A binder for this bacterial YdhG-like domain-containing protein faces a chemically mixed site. Its strands and loops present tyrosine rings, which offer both a flat face and a hydroxyl, among histidines, lysines and other polar groups. The problem is to cover the nonpolar surfaces without leaving nearby polar atoms short of hydrogen-bond partners.

The target sequence is: MKEETIETYIQKFPENIQEILKRVREIILSCNTELEETIKYGIPTFILHGNLVHFAAYKKHLGFYPDPSGVEAFKDKLEGYTISKGGIQFLYTESIPYDLIAEITLFRVKENIEKAQKKSV

The starting design, a helical minibinder of 64 residues, is: QIEDMDEDQIVEYLITEVINYFNQGGDEESEEKVLEIMREIMEITDDEEVKQLVLKALYEILNQ

Folding the sequences together gives this model.
């Protein structure tokens, strides 16, 4: 089996999509200096005391997966997007809301840190 | 229905349900759901990349 990284995952797509994916990756990494990045389930995955967020590129949209809690917490700001229980679709033909991706990721960072601190008590 | 999905939709469906399985702690109910979805996909798809994705995800579920 080929060993896959987020870099090799991104390289599979057209250059305009690669630019979006690289920016999403950098935004997520900027949210916390201890994030680990890897590939799980065939897609870019970020870890902080467990799974944090994922993203995946599809033909016409970016899939962003911040867990059900991330989707629910930002439901008002997600009006107008296609959402599922644990995921959000962002069309490439519209502006990708990078600031919103950062906000949701920061929420998930806080959530995972608090959960981990609760277990250590 | 999975039969009406194109390749891109099938992959998104699979990934969404696999993520839900792990986010729910791998409980028995979500495991049964994701395995049934994988079985349905394997019966319908001719796409080798989709098949390899299903097998990779299955491996991760069985070896957690």
């Amino acid at each position: 089996m080929k060993e896959e990284t987020i870099e090799t995952y991104i390289q599979k797509f057209p250059e305009n999509i690669q630019e979006i994916l690289k920016r999403v990756r950098e935004i997520i990494l900027s949210c916390n200096t201890e994030l680990e990045e890897t590939i799980k389930y065939g897609i870019p995955t970020f870890i902080l005391h467990g799974n944090l967020v994922h993203f995946a590129a599809y033909k016409k949209h970016l899939g962003f997966y911040p867990d059900p809690s991330g989707v629910e917490a930002f439901k008002d700001k997600l009006e107008g997007y296609t959402i599922s229980k644990g995921g959000i679709q962002f069309l490439y033909t519209e502006s990708i809301p990078y600031d919103l991706i950062a906000e949701i990721t920061l929420f998930r960072v806080k959530e995972n840190i608090e959960k981990a601190q609760k277990k250590s008590v | 229905q999975i039969e009406d999905m194109d390749e891109d939709q099938i992959v998104e469906y699979l990934i969404t349900e696999v993520i839900n399985y792990f986010n729910q702690g791998g409980d028995e109910e979500s495991e049964e759901k994701v395995l049934e979805i994988m079985r349905e996909i394997m019966e319908i798809t001719d796409d080798e990349e989709v098949k390899q994705l299903v097998l990779k995800a299955l491996y991760e579920i069985l070896n957690q």

Every structure and every effect on binding described here comes from computation rather than measurement. The binder meets the target mainly through its first helix, with some contact from the third. Each design is compared with the baseline, the best design up to that point.

## Leu53→Asp

The binder's Leu53, on the third helix, only grazes the target's Tyr41 and Gly42. With aspartate in its place, predicted binding is weaker, and the starting design remains the baseline. Asp53 finds no steady partner on the target. So little contact is at stake that the loss may instead reflect poorer support for the binder's helix, which aspartate favors less than leucine does.

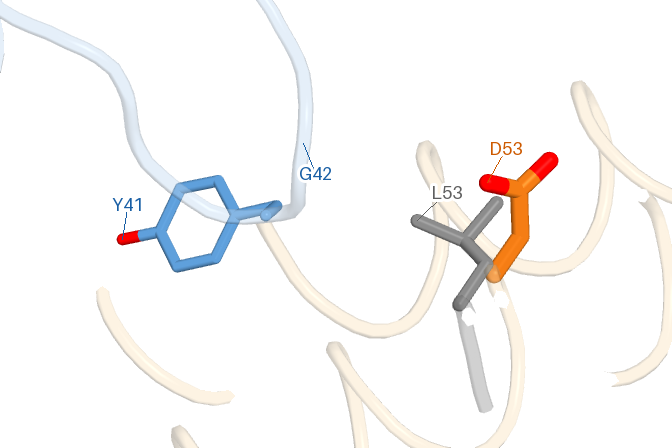
Leu53→Asp near the target's Tyr41 and Gly42, with the old side chain in gray, the new one in orange and target residues in blue. Each close-up shows one of several predicted models, with close polar atoms joined by dashes; the description keeps to bonds found in a majority of the models.

## Asp8→Leu

Early in the binder's first helix, Asp8 rests against the target's Tyr58 and Lys59 and hydrogen-bonds to the Lys59 backbone. Leucine here is expected to hurt badly and is not kept. The variant cannot be placed on the target with confidence, so its contacts are unknown. Leucine resembles aspartate in shape but has no side-chain oxygen, which suggests that the hydrogen bond matters.

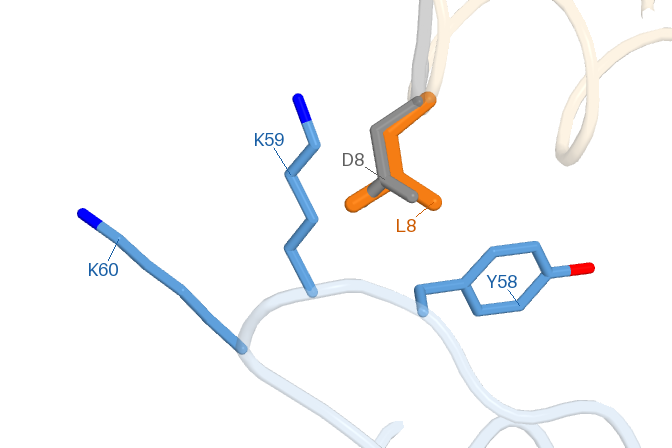
Asp8→Leu, with the variant laid onto the earlier design's pose beside the target's Tyr58, Lys59 and Lys60.

## Thr16→Glu

Midway along the first helix, the binder's Thr16 hardly reaches the target's Tyr65 and Ser84. The predicted effect of glutamate is positive, and this design becomes the baseline. Glu16 lies against Tyr65 and hydrogen-bonds to Ser84, while the binder's Glu12 gains packing and a hydrogen bond with Tyr65. The longer side chain probably spans a gap that threonine leaves open.

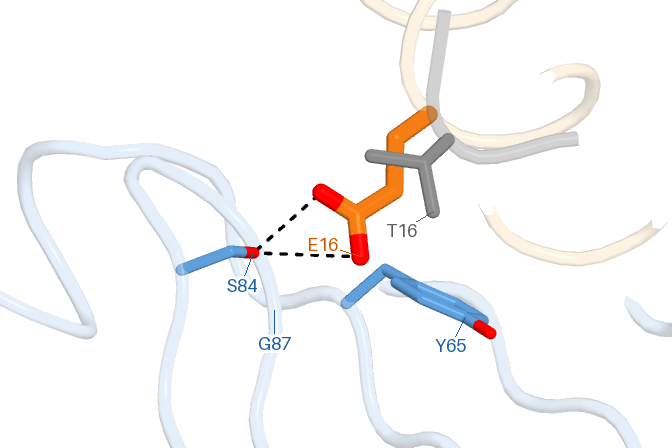
Thr16→Glu with the target's Tyr65, Ser84 and Gly87.

## Gly26→Lys

The binder's Gly26 sits in the loop after the first helix and has no lasting contact with the target. Predicted affinity is higher with lysine, so Lys26 joins Glu16 in the baseline. The lysine makes no steady contact either, but the binder's nearby Asn23 now packs against the target's Asn51 and hydrogen-bonds to Asn51 and His54. The benefit seems indirect: replacing a flexible glycine may settle the end of the helix.

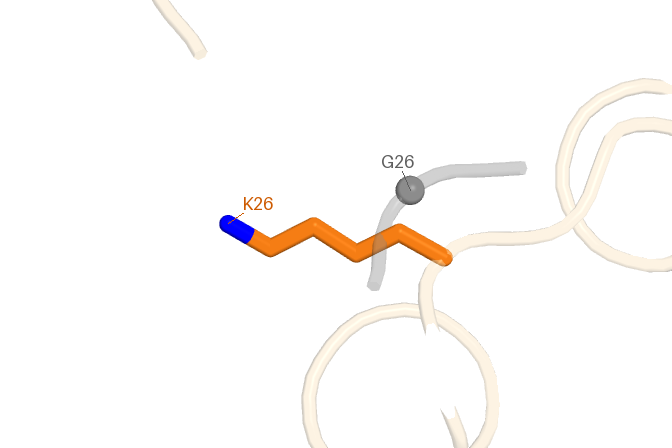
Gly26→Lys, with no target residue close enough to be drawn.

## Phe22→Leu

Near the end of the first helix, the binder's Phe22 leans on the target's Tyr41. Leucine makes predicted binding much weaker, and phenylalanine stays. Leu22 still touches Tyr41, but the binder's Glu60 loses its hydrogen bond to the Tyr41 backbone, and its Asn23 stops packing against the target's Asp67. A shorter, branched side chain may fit the ring less well and shift its neighbors.

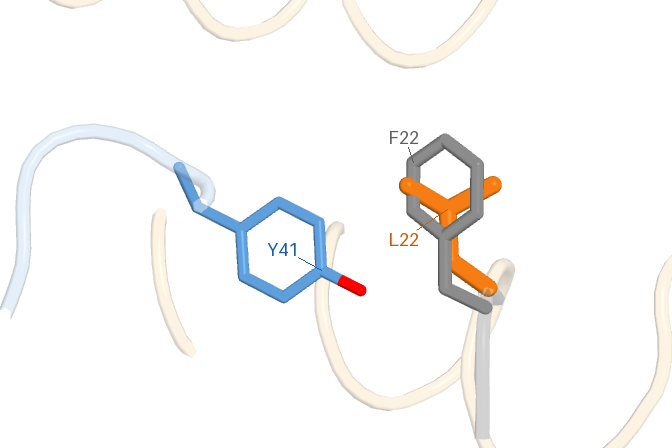
Phe22→Leu beside the target's Tyr41.

## Asp8→Ser

This mutation puts serine where the binder's Asp8 touches the target's Tyr58 and Lys59 and bonds to the Lys59 backbone. Predicted affinity is lower, and the baseline is unchanged. Ser8 preserves the hydrogen bond but gives up the packing, and the binder's Glu12 loses its hold on the target's Tyr65. The penalty is milder than with leucine, as if the bond supplies part of aspartate's value and its size or charge supplies the rest.

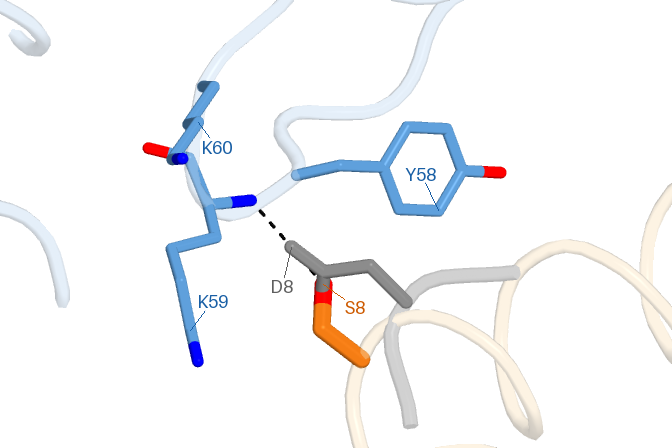
Asp8→Ser with the target's Tyr58, Lys59 and Lys60.

## Glu16→Asp

The binder's Glu16 packs against the target's Tyr65 and hydrogen-bonds to Ser84. Aspartate, with the same charge and one less methylene, has a strongly negative predicted effect and is discarded. Asp16 only brushes those residues, much as threonine did, and the binder's Glu12 again parts from Tyr65. Reach therefore seems to count for more than charge alone, and aspartate's poorer fit to a helix may add to the cost.

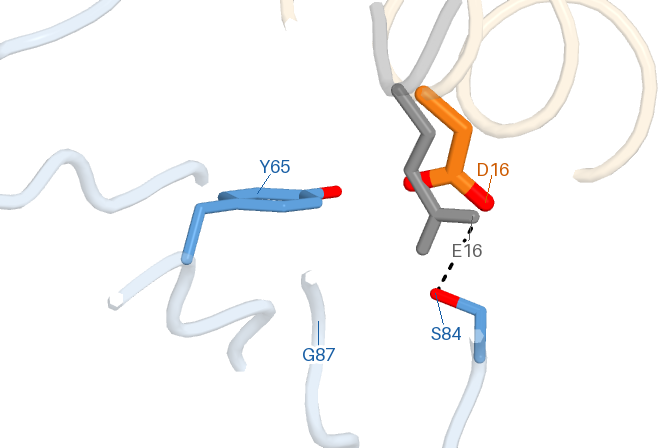
Glu16→Asp with the target's Tyr65, Ser84 and Gly87.

## Ile19→Val

On the first helix, the binder's Ile19 nestles among the target's Tyr41, His54 and Tyr65. Trimming it to valine is expected to hurt, so the baseline keeps isoleucine. Val19 touches only His54. The binder's Glu12 also loses Tyr65, and its Glu60 loses the bond to the Tyr41 backbone. Valine is probably too small to fill the space between the rings.

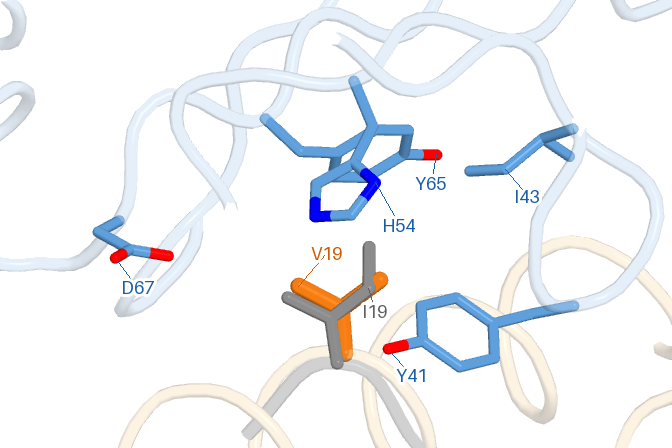
Ile19→Val among the target's Tyr41, Ile43, His54, Tyr65 and Asp67.

## Ile19→Leu

Leucine rearranges the branching of the binder's Ile19, which contacts the target's Tyr41, His54 and Tyr65. Predicted binding is stronger, and Leu19 is carried forward with Glu16 and Lys26. It touches the same residues, and the binder's Ile15 even loses a contact with Tyr41, so the contacts do not explain the gain. Leucine retains the bulk that valine lacks, and it may suit the helix or the pocket's shape better than isoleucine.

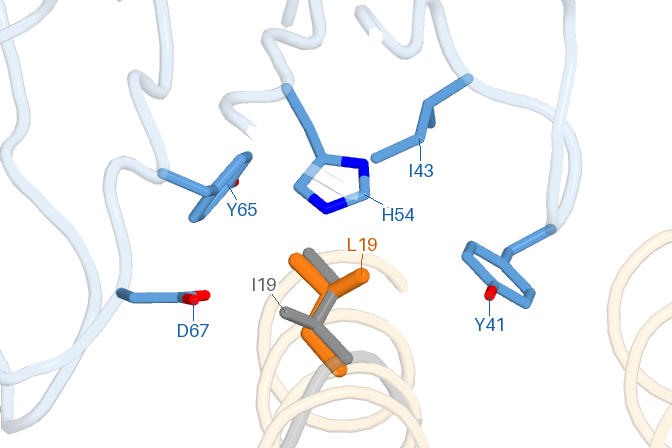
Ile19→Leu among the target's Tyr41, Ile43, His54, Tyr65 and Asp67.

## Glu12→His

The binder's Glu12, on the first helix, packs against the target's Tyr58, His61 and Tyr65 and hydrogen-bonds to His61, Tyr65 and Gln89. With histidine, predicted affinity is far lower, and the baseline stands. Yet His12 keeps that packing and still bonds to His61 and Tyr65, while the binder's Gln9 takes over bonding to Gln89. The contacts alone do not account for so large a drop. A rigid, mostly neutral ring may be a poor substitute for a carboxylate on a flexible arm.

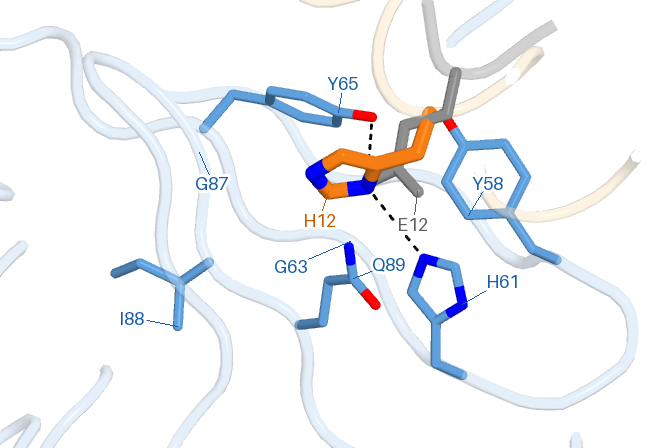
Glu12→His with target residues including Tyr58, His61, Tyr65 and Gln89.

## Ile15→His

One turn further along, the binder's Ile15 rests on the target's Ile43 and Tyr65. The predicted effect of histidine is negative, so it is not adopted. His15 keeps Ile43 but trades Tyr65 for packing and a hydrogen bond with the target's Tyr58. Meanwhile, the binder's Val11 loses Tyr58 and its Glu12 loses Tyr65. The new bond apparently cannot repay the disruption of a nonpolar patch.

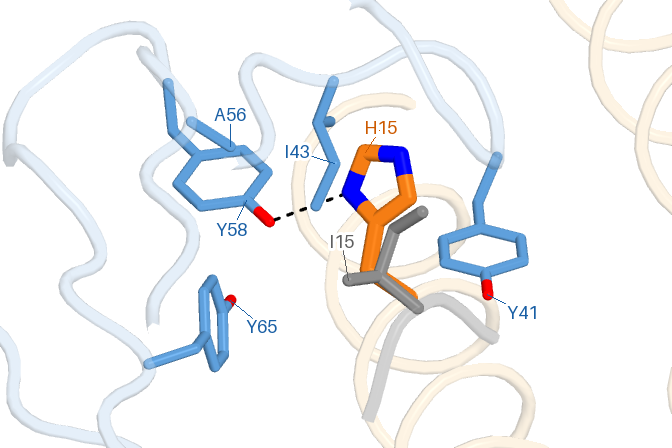
Ile15→His with the target's Tyr41, Ile43, Ala56, Tyr58 and Tyr65.

## Ile15→Asp

Aspartate brings a charge to the spot where the binder's Ile15 meets the target's Ile43 and Tyr65. Predicted binding is much weaker, and isoleucine remains. Asp15 hydrogen-bonds to the target's Tyr58 but packs against nothing, and the binder's Val11 and Glu12 lose the same contacts as with histidine. Stripping water from a carboxylate beside nonpolar groups is costly, which may be why this design fares worse than the histidine one.

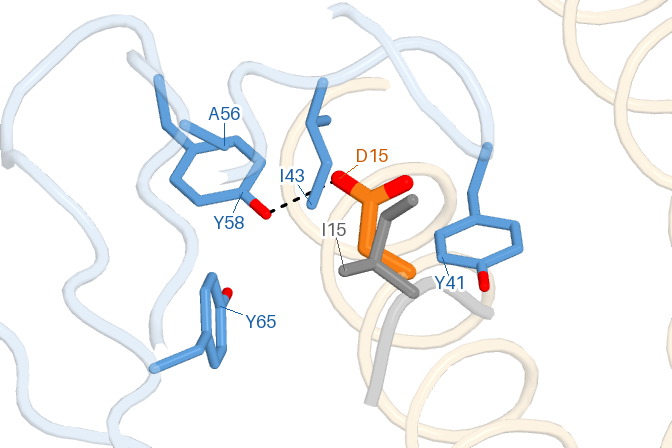
Ile15→Asp with the target's Tyr41, Ile43, Ala56, Tyr58 and Tyr65.

## Phe22→Met

Methionine replaces the ring of the binder's Phe22, which lies against the target's Tyr41. Predicted affinity is about the same, and the baseline retains phenylalanine. Met22 also packs against Tyr41, and the binder's Ile15 regains contact with that residue. An aromatic ring thus appears dispensable. Methionine's length and flexibility may let it cover the tyrosine in a way that leucine cannot.

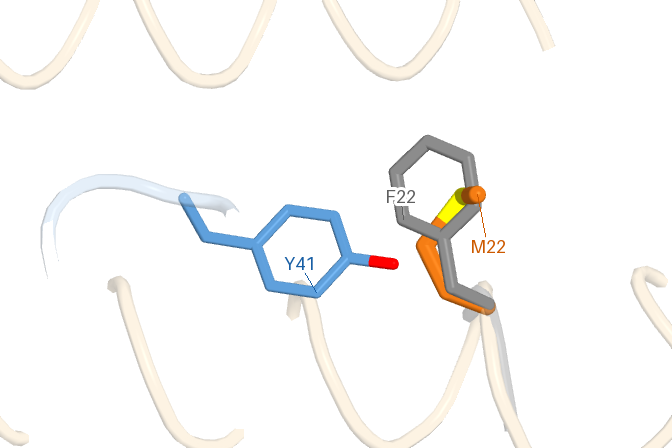
Phe22→Met beside the target's Tyr41.

## Glu12→Asp

This mutation shortens the binder's Glu12, which touches the target's Tyr58, His61 and Tyr65 and bonds to His61, Tyr65 and Gln89. The predicted effect is strongly negative, so glutamate stays. Asp12 still bonds to Tyr65 and Gln89 but loses His61 entirely and packs only against Tyr58. A new salt bridge between the binder's Glu7 and the target's Lys59 does not compensate. Together with the histidine result, this suggests that the position needs both the carboxylate and its reach.

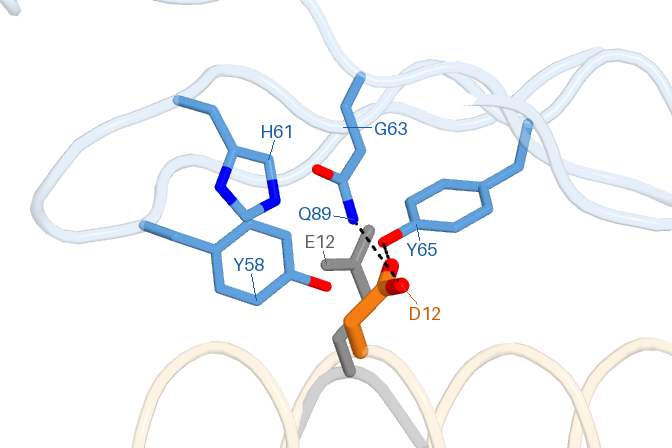
Glu12→Asp with the target's Tyr58, His61, Gly63, Tyr65 and Gln89.

## Leu53→Gly

In the current baseline, the binder's Leu53 packs against the target's Gly42. Removing the side chain is expected to hurt greatly, and leucine is retained. Gly53 has no steady target contact, and no other contact changes. As with aspartate, the cost may lie partly within the binder, since glycine destabilizes helices and offers neighboring side chains nothing to pack against.

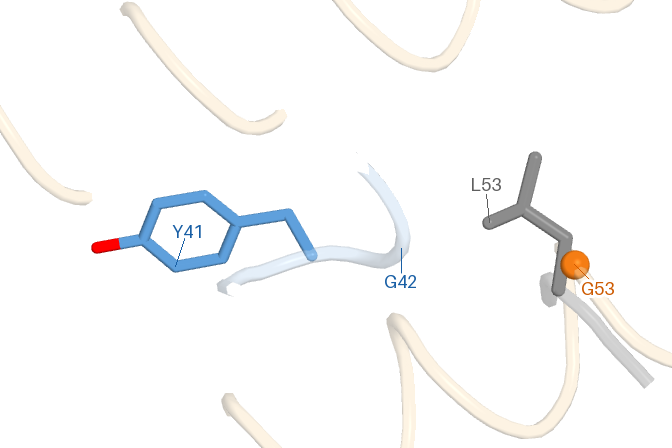
Leu53→Gly near the target's Tyr41 and Gly42.

## Asp8→Met

Methionine takes the place of the binder's Asp8, with its contacts to the target's Tyr58 and Lys59 and its bond to the Lys59 backbone. Predicted affinity falls steeply, leaving the baseline as it was. Met8 touches Tyr58 but loses Lys59, and the binder's Glu12 loses the target's Tyr65. Both nonpolar replacements fare worse than serine, which points to the backbone hydrogen bond as an anchor for this end of the helix.

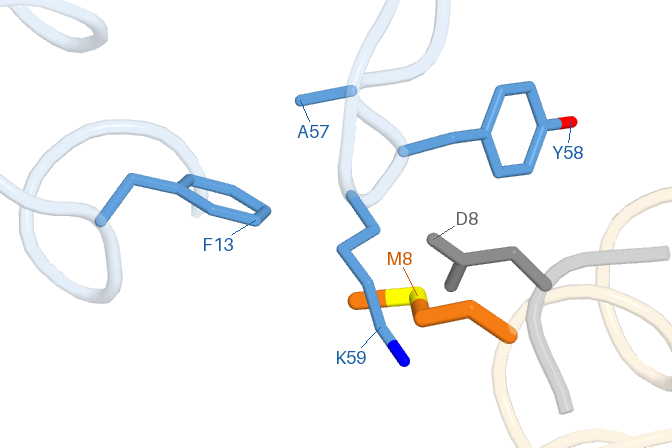
Asp8→Met with the target's Phe13, Ala57, Tyr58 and Lys59.

## What the target wants

The best design combines Thr16→Glu, Gly26→Lys and Ile19→Leu. Its predicted binding is much stronger than that of the starting design, and its interface is modelled with confidence.

Its sequence is: QIEDMDEDQIVEYLIEEVLNYFNQGKDEESEEKVLEIMREIMEITDDEEVKQLVLKALYEILNQ

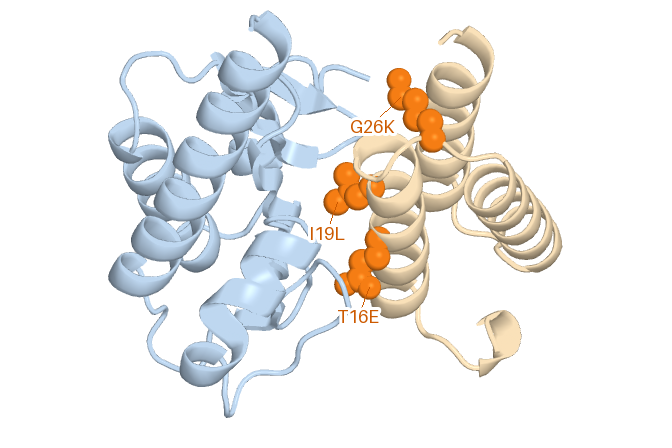
The final complex, with the target in pale blue, the binder in pale orange and the side chains that differ from the start as orange spheres.

The predictions favor a helix that combines nonpolar packing with polar side chains of the proper length. On the binder, Asp8 suits the target's Lys59 backbone, Glu12 suits His61, Tyr65 and Gln89, and Glu16 reaches Tyr65 and Ser84. For nonpolar packing, they favor isoleucine at binder position 15 against the target's Ile43 and Tyr65, leucine at 19 among Tyr41, His54 and Tyr65, and phenylalanine or methionine at 22 against Tyr41. At the margins, they prefer leucine at 53 and lysine over glycine at 26, possibly because these support the binder's own shape.

The predictions disfavor nonpolar residues at binder position 8, histidine at 12, polar residues at 15, leucine at 22, and aspartate or glycine at 53. They also disfavor shortening the side chains at 12, 16 and 19, even when the chemistry is otherwise unchanged.